Student: The target is a RING-type domain-containing protein from Rotaria, possibly just one domain of it: MDLSNPTVRSYYIEFLRCAACSQNFEYENPLYHPITLPKCGHTMCKQCINIMGGQKECPQDQVSFENTPIDQLPTNYPLLMMIYRSSEVNI

The starting nanobody is: QVQLVESGGGLVQPGGSLRLSCAASRSVDDSTVMGWYRQAPGKERESVASHFRGDITYYADSVKGRFTISRDNAKNTVYLQMNSLKPEDTAVYYCTTTDFKRKETSWGQGTQVTVSS

Computed backbone of the complex, before any changes:
């Protein structure tokens, strides 16, 4: 991964953000933890999934995840720990 | 935090239309998700429609194709156009905002929609 390439860096930064609200995930607040969508693999924060309601579809590719209860959707723990370590370095 | 003022509710016959409006007291931008929930007597509150950044919208299955959510960020207002109304749409409709930069969620007081002949 070549982070000196602006195109690669832009893609990496977008991975750190929720696919729906485009805001950064947070370690301290579970509502903003990264949740992996089971079929497509895109990542959303838990709060956006709550707001989305009954029509549960990935905002980027419209792949449905509506039959998976929100408390059974997997937290992206590798990404969550990366966010934690980045906040510990501060910048 | 944000004050939300709903309007446009009322009594309407089946098959009729209503347009709900909700004005926010503070500027809204793409980090703000706006939406509508409803609660019928004796039922749990349910999401009806939500408007994310980039005109990304979601609807409850029961209203899809009949209801349209839209927003005007210059007026800090979200709208719900409700067409082909059914008695099952009778509920109190609540406007909501979630500001993802501030991590705040606000609710309006609600506006009654009654669909009856």
């Amino acid at each position: 991964m070549d982070l000196s390439n602006p195109t690669v860096r832009s893609y990496y930064i977008e991975f750190l953000r929720c696919a729906a609200c485009s805001q950064n995930f947070e370690y301290e607040n579970p509502l903003y933890h990264p949740i992996t969508l089971p079929k497509c693999g895109h990542t959303m924060c838990k709060q956006c999934i709550n707001i989305m309601g009954g029509q549960k579809e990935c905002p980027q590719d419209q792949v449905s995840f509506e039959n998976t209860p929100i408390d059974q959707l997997p937290t992206n723990y590798p990404l969550l720990m990366m966010i934690y370590r980045s906040s510990e370095v501060n910048i | 935090q944000v004050q939300l003022v709903e309007s446009g509710g009322g009594l309407v016959q089946p098959g009729g239309s209503l347009r709900l409006s909700c004005a926010a007291s503070r500027s809204v931008d793409d980090s703000t998700v706006m939406g509508w929930y409803r609660q019928a007597p004796g039922k749990e509150r349910e999401s009806v429609a939500s408007h994310f950044r980039g005109d990304i919208t979601y609807y409850a299955d029961s209203v899809k194709g009949r209801f349209t959510i839209s927003r005007d960020n210059a007026k800090n207002t979200v709208y719900l156009q409700m067409n082909s109304l059914k008695p099952e749409d009778t509920a109190v409709y609540y406007c909501t905002t979630t500001d993802f930069k501030r991590k705040e969620t606000s609710w309006g007081q609600g506006t009654q929609v009654t669909v009856s002949s």

Tutor: All the structures and outcomes here are model predictions, with no experimental testing behind them.

Student: Numbering each chain sequentially, what happens if the binder's phenylalanine 52 goes to glutamate and phenylalanine 100 to tyrosine?

Tutor: Predicted affinity is much lower, and no reliable pose emerges. Originally, Phe52 in CDR2 rests against target Ala20, Cys48 and Ile51, while Phe100 in CDR3 lies along a patch including target Cys21, Tyr32 and Gln47. A charge on the first, nonpolar surface is probably costly, though either mutation could be responsible.

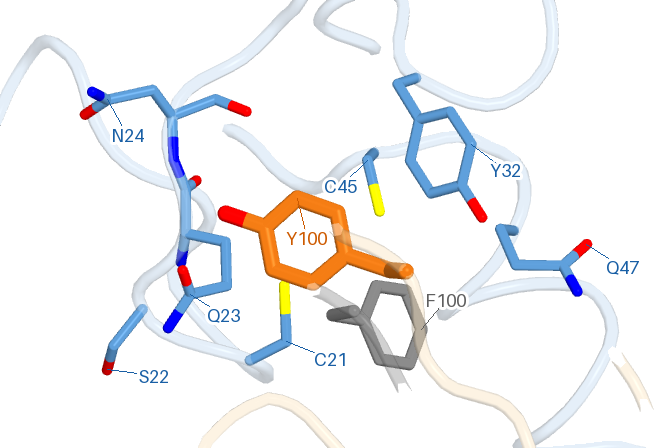
Phenylalanine 100 to tyrosine, overlaid on the earlier pose near target Cys21, Tyr32 and Gln47, with the old side chain gray, the new one orange and target residues blue. In every panel, a dashed line is a polar contact in that particular model; only those that persist from model to model count as bonds in the text.

Student: What about tyrosine 59 to glutamine?

Tutor: This mutant is predicted to bind far more weakly, with no dependable pose. Tyr59 in CDR2 hydrogen-bonds to target Gln55 through its backbone, which glutamine could also do, so the contacts don't explain the loss.

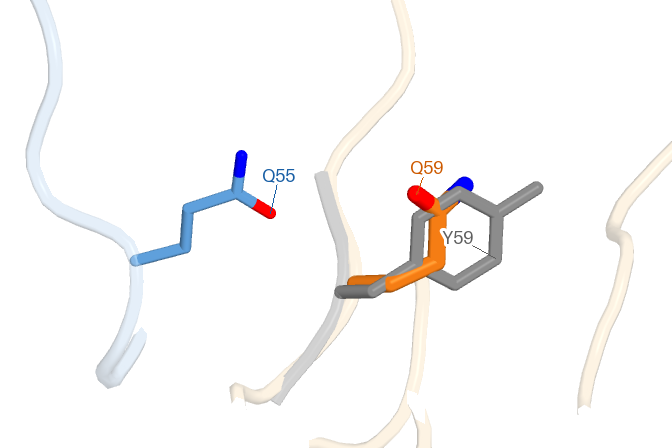
Tyrosine 59 to glutamine, overlaid on the earlier pose beside target Gln55.

Student: Serine 31 to asparagine, with lysine 101 to arginine?

Tutor: The pair is computed to be unfavorable. Ser31 in CDR1 and Lys101 in CDR3 only graze target Gln23, and the mutant's pose is uncertain, leaving the cause unclear.

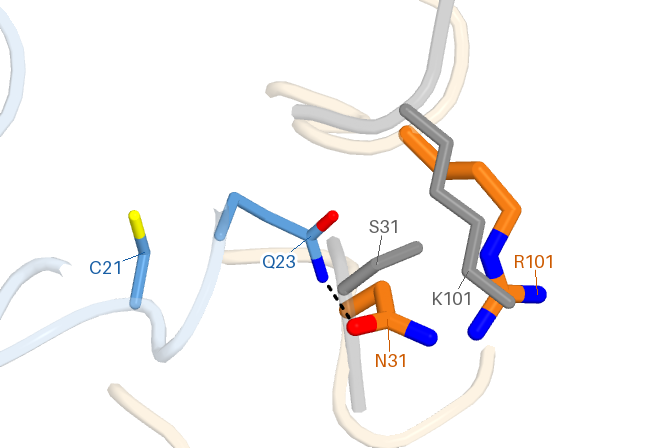
Serine 31 to asparagine and lysine 101 to arginine, near target Cys21 and Gln23.

Student: Suppose serine 31 to asparagine comes with threonine 105 to glutamate instead.

Tutor: Predicted affinity is far lower, without a trustworthy pose. Thr105 in CDR3 hydrogen-bonds to target Gln47, and the longer, charged glutamate may disrupt that. Asn31 could contribute too.

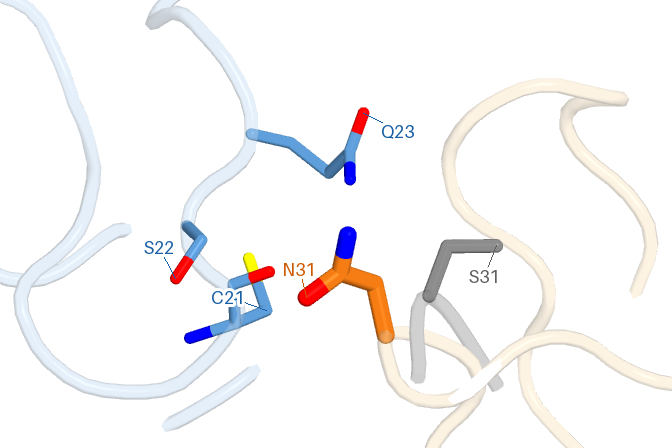
Serine 31 to asparagine, near target Cys21, Ser22 and Gln23.

Student: How do aspartate 30 to glutamine and tyrosine 59 to leucine fare?

Tutor: The mutant is predicted to bind more weakly and cannot be placed reliably. Asp30 in CDR1 only brushes target Cys21. Both replacements of Tyr59 accompany losses, so its ring may support the binder's local structure, but that is an inference.

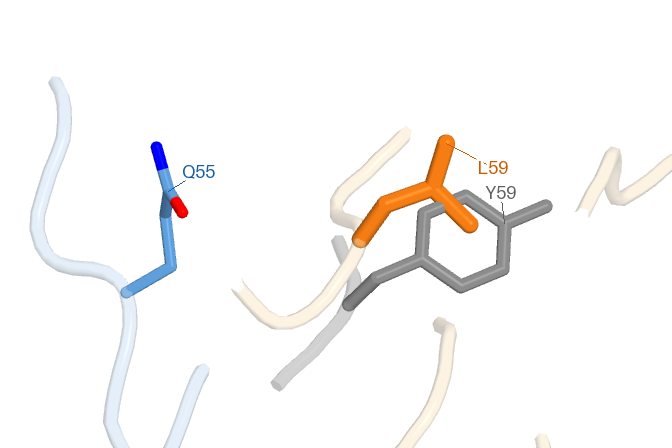
Tyrosine 59 to leucine, beside target Gln55.

Student: And isoleucine 56 to methionine with tyrosine 58 to alanine?

Tutor: Predicted affinity is higher, making this the best design so far. In CDR2, Ile56 touches target Pro59, whereas the longer, flexible methionine also reaches Ala19, Ala20 and Gln60. Ala58 still meets target Gln55 but gives up tyrosine's contacts with Met52 and Glu57.

Binder Lys64, in the framework, gains a salt bridge to target Glu57, while binder Tyr59 loses its hydrogen bond. Removing the bulky ring may let the loop settle differently, although neither mutation can take the credit alone.

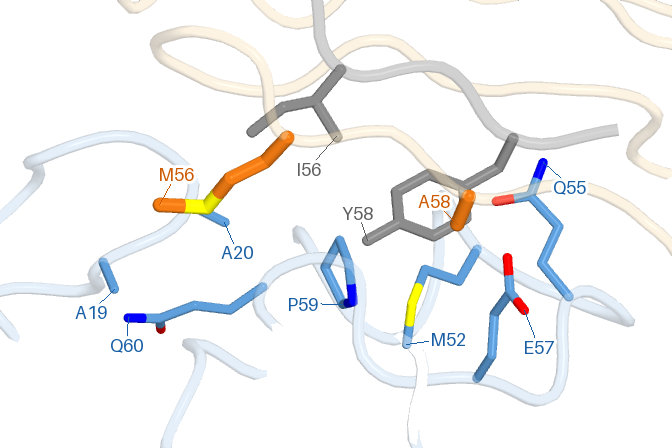
Tyrosine 58 to alanine and isoleucine 56 to methionine, with target Ala19, Ala20, Gln55, Glu57, Pro59 and Gln60.

Student: Building on that, what about valine 33 to tyrosine and arginine 53 to methionine?

Tutor: They are computed to be strongly unfavorable, with no credible pose. Val33 in CDR1 sits against target Ile51, where tyrosine may be too large. Arg53 in CDR2 hydrogen-bonds to target Ser22 and the backbone of Ala19 and Ala20, and methionine's side chain cannot donate such bonds.

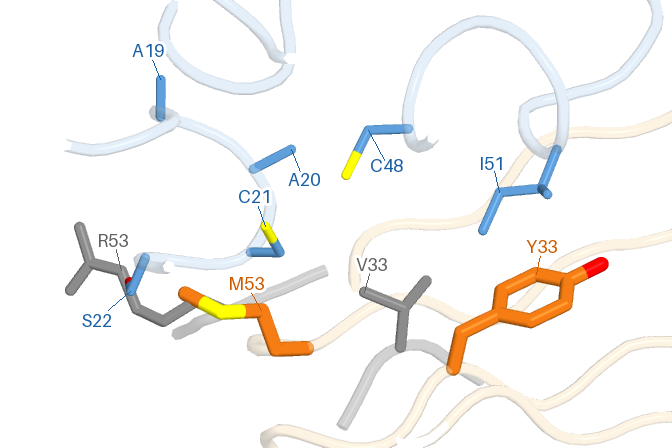
Arginine 53 to methionine and valine 33 to tyrosine, near target Ala19, Ala20, Ser22 and Ile51.

Student: What does phenylalanine 52 to serine do alone?

Tutor: It is predicted to bind much more weakly, and the pose becomes unreliable. In the best design so far, Phe52 covers target Ala20, Met44, Cys48, Ile51, Met52 and Pro59. Small, polar serine presumably leaves this hydrophobic patch unfilled.

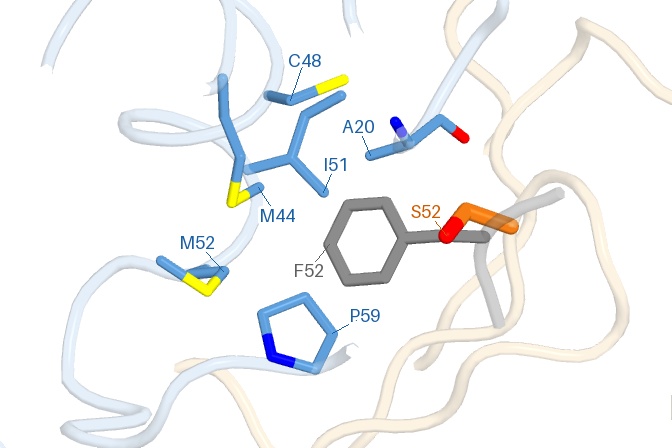
Phenylalanine 52 to serine, overlaid on the earlier pose among target Ala20, Met44, Cys48, Ile51, Met52 and Pro59.

Student: Threonine 98 to asparagine, plus threonine 105 to arginine?

Tutor: Predicted affinity is much lower, with no convincing pose. Thr98 in CDR3 leans on target Ile51, and Thr105 now only skims target Gln47. Asparagine lacks threonine's methyl group and arginine adds bulk and charge, so either might fit poorly.

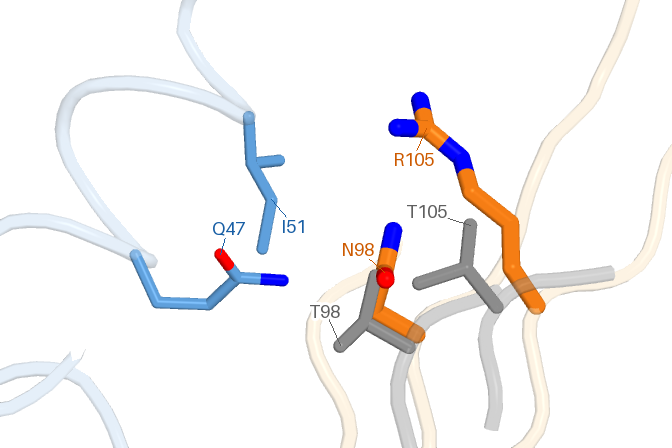
Threonine 98 to asparagine and threonine 105 to arginine, near target Gln47 and Ile51.

Student: How about valine 33 to tyrosine with phenylalanine 52 to isoleucine?

Tutor: This combination is computed to be very unfavorable and has no secure pose. Both original residues touch target Ile51. Tyrosine may crowd it, while isoleucine, though hydrophobic, lacks the ring's broad face.

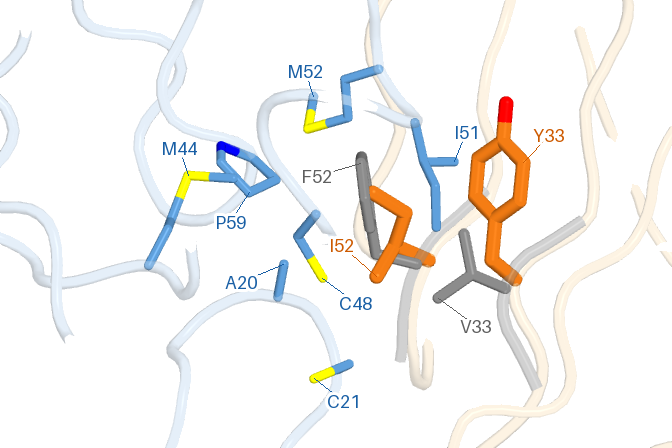
Phenylalanine 52 to isoleucine and valine 33 to tyrosine, near target Ala20, Cys48, Ile51 and Met52.

Student: And serine 50 to glutamine?

Tutor: The mutant is predicted to bind more tightly and becomes the best design so far. Ser50 in CDR2 hydrogen-bonds to target Gln55, while the longer glutamine lies against target Ile51 instead. Binder Tyr59 recovers its backbone bond to Gln55, though binder Phe52 leaves target Pro59. The added packing and restored bond plausibly outweigh the losses.

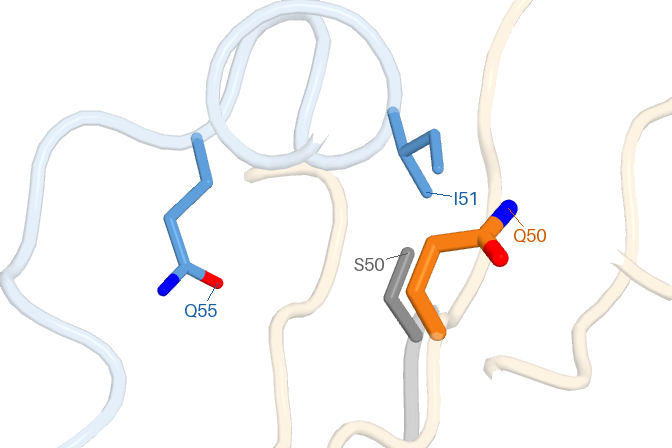
Serine 50 to glutamine, with target Ile51 and Gln55.

Student: With Gln50 kept, what about serine 31 to leucine and arginine 53 to methionine?

Tutor: Predicted affinity is far lower. Leu31, like serine, makes only glancing contact. Met53 lies against target Ala20, Cys21 and Ser22 but loses arginine's hydrogen bonds, and binder Val33 slips off target Ile51. Packing alone seems a poor substitute along this polar edge.

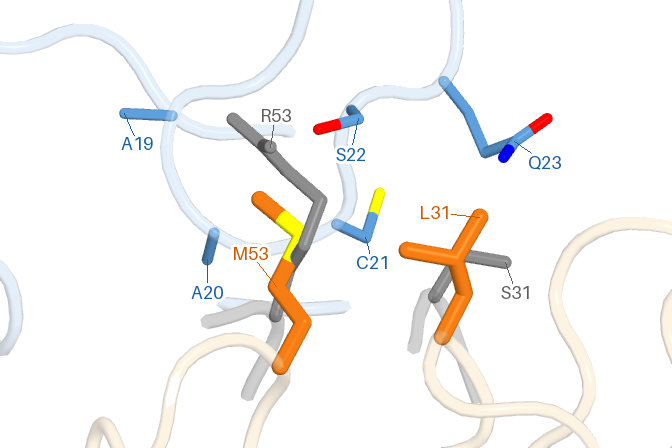
Arginine 53 to methionine and serine 31 to leucine, beside target Ala19 through Gln23.

Student: Methionine 56 back to isoleucine, with phenylalanine 100 to leucine?

Tutor: That mutant is predicted to bind more weakly. Ile56 keeps target Pro59 and Gln60 but no longer reaches Ala19 or Ala20. Leu100 gains a backbone hydrogen bond to target Tyr32 yet loses Gln23 and Cys48. The reduced coverage at both positions probably explains the decline.

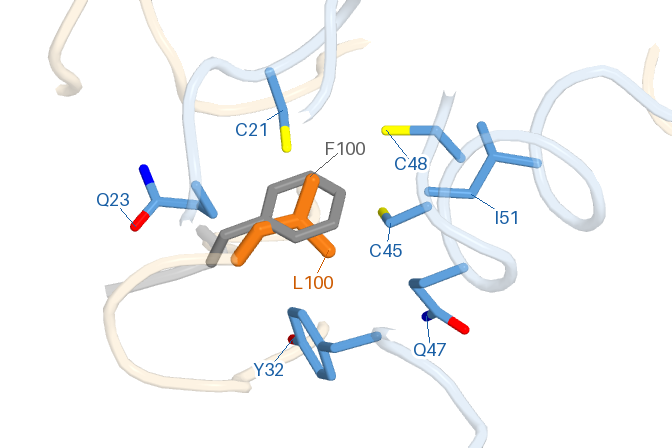
Phenylalanine 100 to leucine, near target Cys21, Gln23, Tyr32, Gln47 and Cys48.

Student: What about valine 33 to alanine and phenylalanine 52 to tryptophan?

Tutor: Together they are computed to be favorable, and this is now the best design so far. Trp52 keeps phenylalanine's contacts with target Ala20, Cys48, Ile51 and Met52, and adds Cys21 and Pro59. Ala33 largely withdraws from target Ile51, perhaps making room for the larger ring, though their separate effects are unknown.

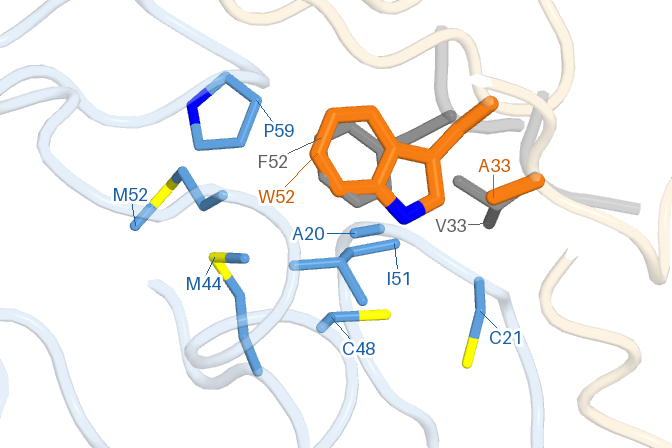
Phenylalanine 52 to tryptophan and valine 33 to alanine, with target Ala20, Cys21, Cys48, Ile51, Met52 and Pro59.

Student: From there, phenylalanine 100 to leucine and lysine 103 to arginine?

Tutor: Predicted affinity is much lower, and the pose is in doubt. Phe100 and Lys103 in CDR3 both rest on target Tyr32, and the lysine forms a salt bridge with target Glu26. Arginine preserves the charge, but its different shape or leucine's smaller surface may spoil the fit.

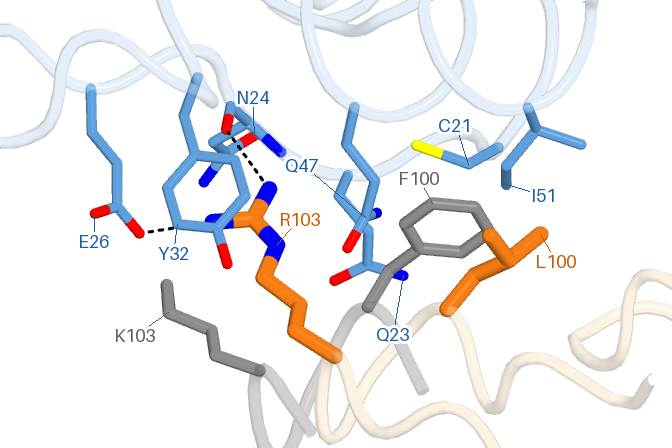
Phenylalanine 100 to leucine and lysine 103 to arginine, near target Gln23, Glu26 and Tyr32.

Student: How do glutamine 50 to aspartate and threonine 105 to asparagine compare?

Tutor: They are computed to be strongly unfavorable. Asp50 trades packing on target Ile51 for a hydrogen bond to target Gln55, while Asn105, like threonine, hardly meets target Gln47. Binder Ser47 also switches from Ile51 to Gln55, and binder Trp52 loses target Cys21. As with serine at 50, bonding to Gln55 seems less valuable than covering Ile51.

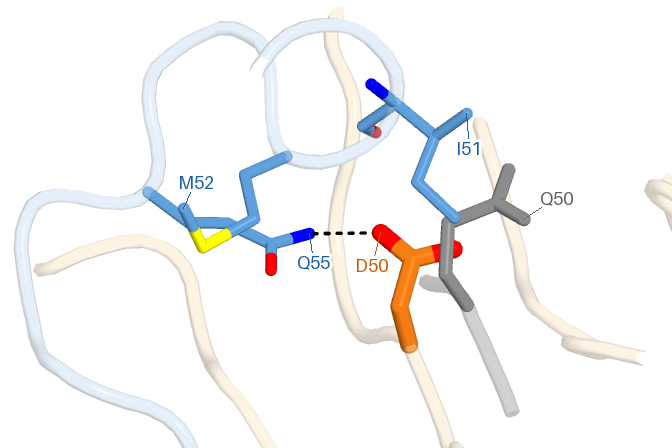
Glutamine 50 to aspartate, with target Ile51, Met52 and Gln55.

Student: Arginine 53 to lysine, with lysine 101 to arginine?

Tutor: Predicted affinity is essentially unchanged, and the best design so far stays. Lys53 retains the hydrogen bond to target Ser22 but drops those to the Ala19 and Ala20 backbone. Arg101, like lysine, just grazes target Gln23. A positively charged donor at 53 may be enough.

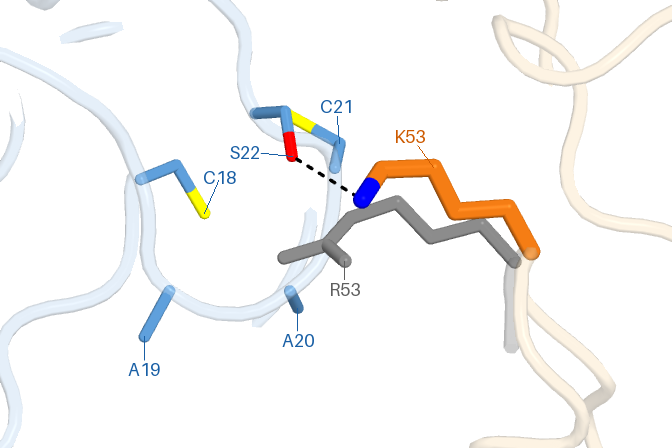
Arginine 53 to lysine, beside target Cys18 through Ser22.

Student: And tryptophan 52 to tyrosine with arginine 53 to glutamate?

Tutor: This mutant is predicted to bind far more weakly. Tyr52 hydrogen-bonds to the backbone of target Cys48 and Met52 but no longer covers Cys21 or Pro59. Glu53 loses arginine's hydrogen bonds and scarcely touches the target, probably because a carboxylate cannot donate them.

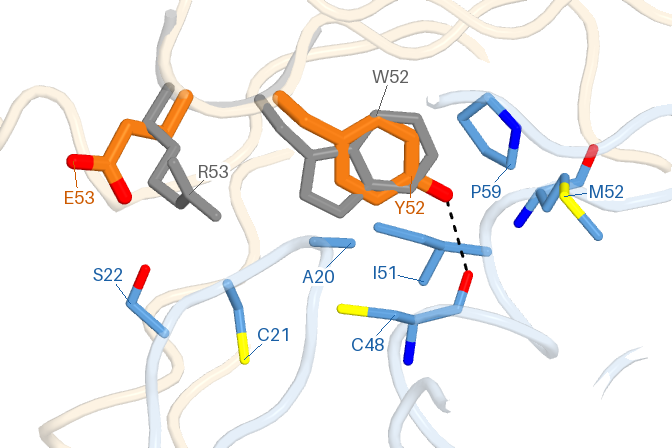
Tryptophan 52 to tyrosine and arginine 53 to glutamate, near target Ala20, Ser22, Cys48, Met52 and Pro59.

Student: What about tryptophan 52 to methionine and phenylalanine 100 to isoleucine?

Tutor: Predicted affinity is much lower, with no reliable pose. Both rings lie against target Cys21 and Cys48, and smaller aliphatic side chains probably cannot cover the same surface.

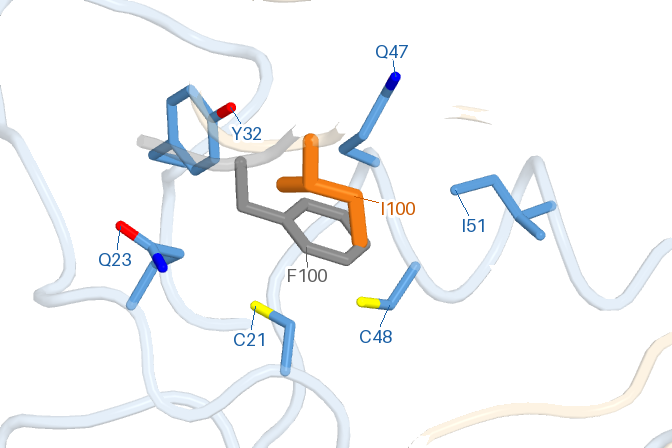
Phenylalanine 100 to isoleucine, near target Cys21, Gln23, Tyr32, Gln47 and Cys48.

Student: Which design is best overall?

Tutor: The one carrying Ala33, Gln50, Trp52, Met56 and Ala58. It is predicted to bind far more tightly than the starting nanobody, with moderate confidence in its interface.

Its sequence is: QVQLVESGGGLVQPGGSLRLSCAASRSVDDSTAMGWYRQAPGKERESVAQHWRGDMTAYADSVKGRFTISRDNAKNTVYLQMNSLKPEDTAVYYCTTTDFKRKETSWGQGTQVTVSS

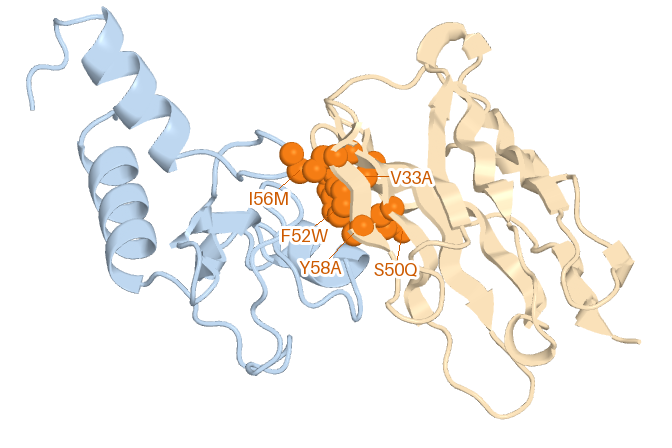
The final complex, with the target pale blue, the binder pale orange and side chains that differ from the start as orange spheres.

Student: So what does this target want from a binder?

Tutor: The predictions favor large, nonpolar aromatics at binder positions 52 and 100: tryptophan over the target patch around Ala20, Cys48 and Ile51, and phenylalanine against target Cys21, Tyr32 and Gln47. They also favor glutamine at 50 to cover target Ile51, arginine or perhaps lysine at 53 to bond with target Ser22, and methionine at 56 to reach from target Ala20 to Gln60. Alanines at 33 and 58 accompany gains, while binder Lys64 and Lys103 pair with target Glu57 and Glu26.

The predictions argue against small or charged residues at 52, methionine or glutamate at 53, aliphatic replacements at 100, tyrosine at 33, aspartate at 50 and replacing Tyr59. Most of these preferences come from paired mutations, so the clearest evidence is for Gln50, a ring at 52 and keeping Tyr59.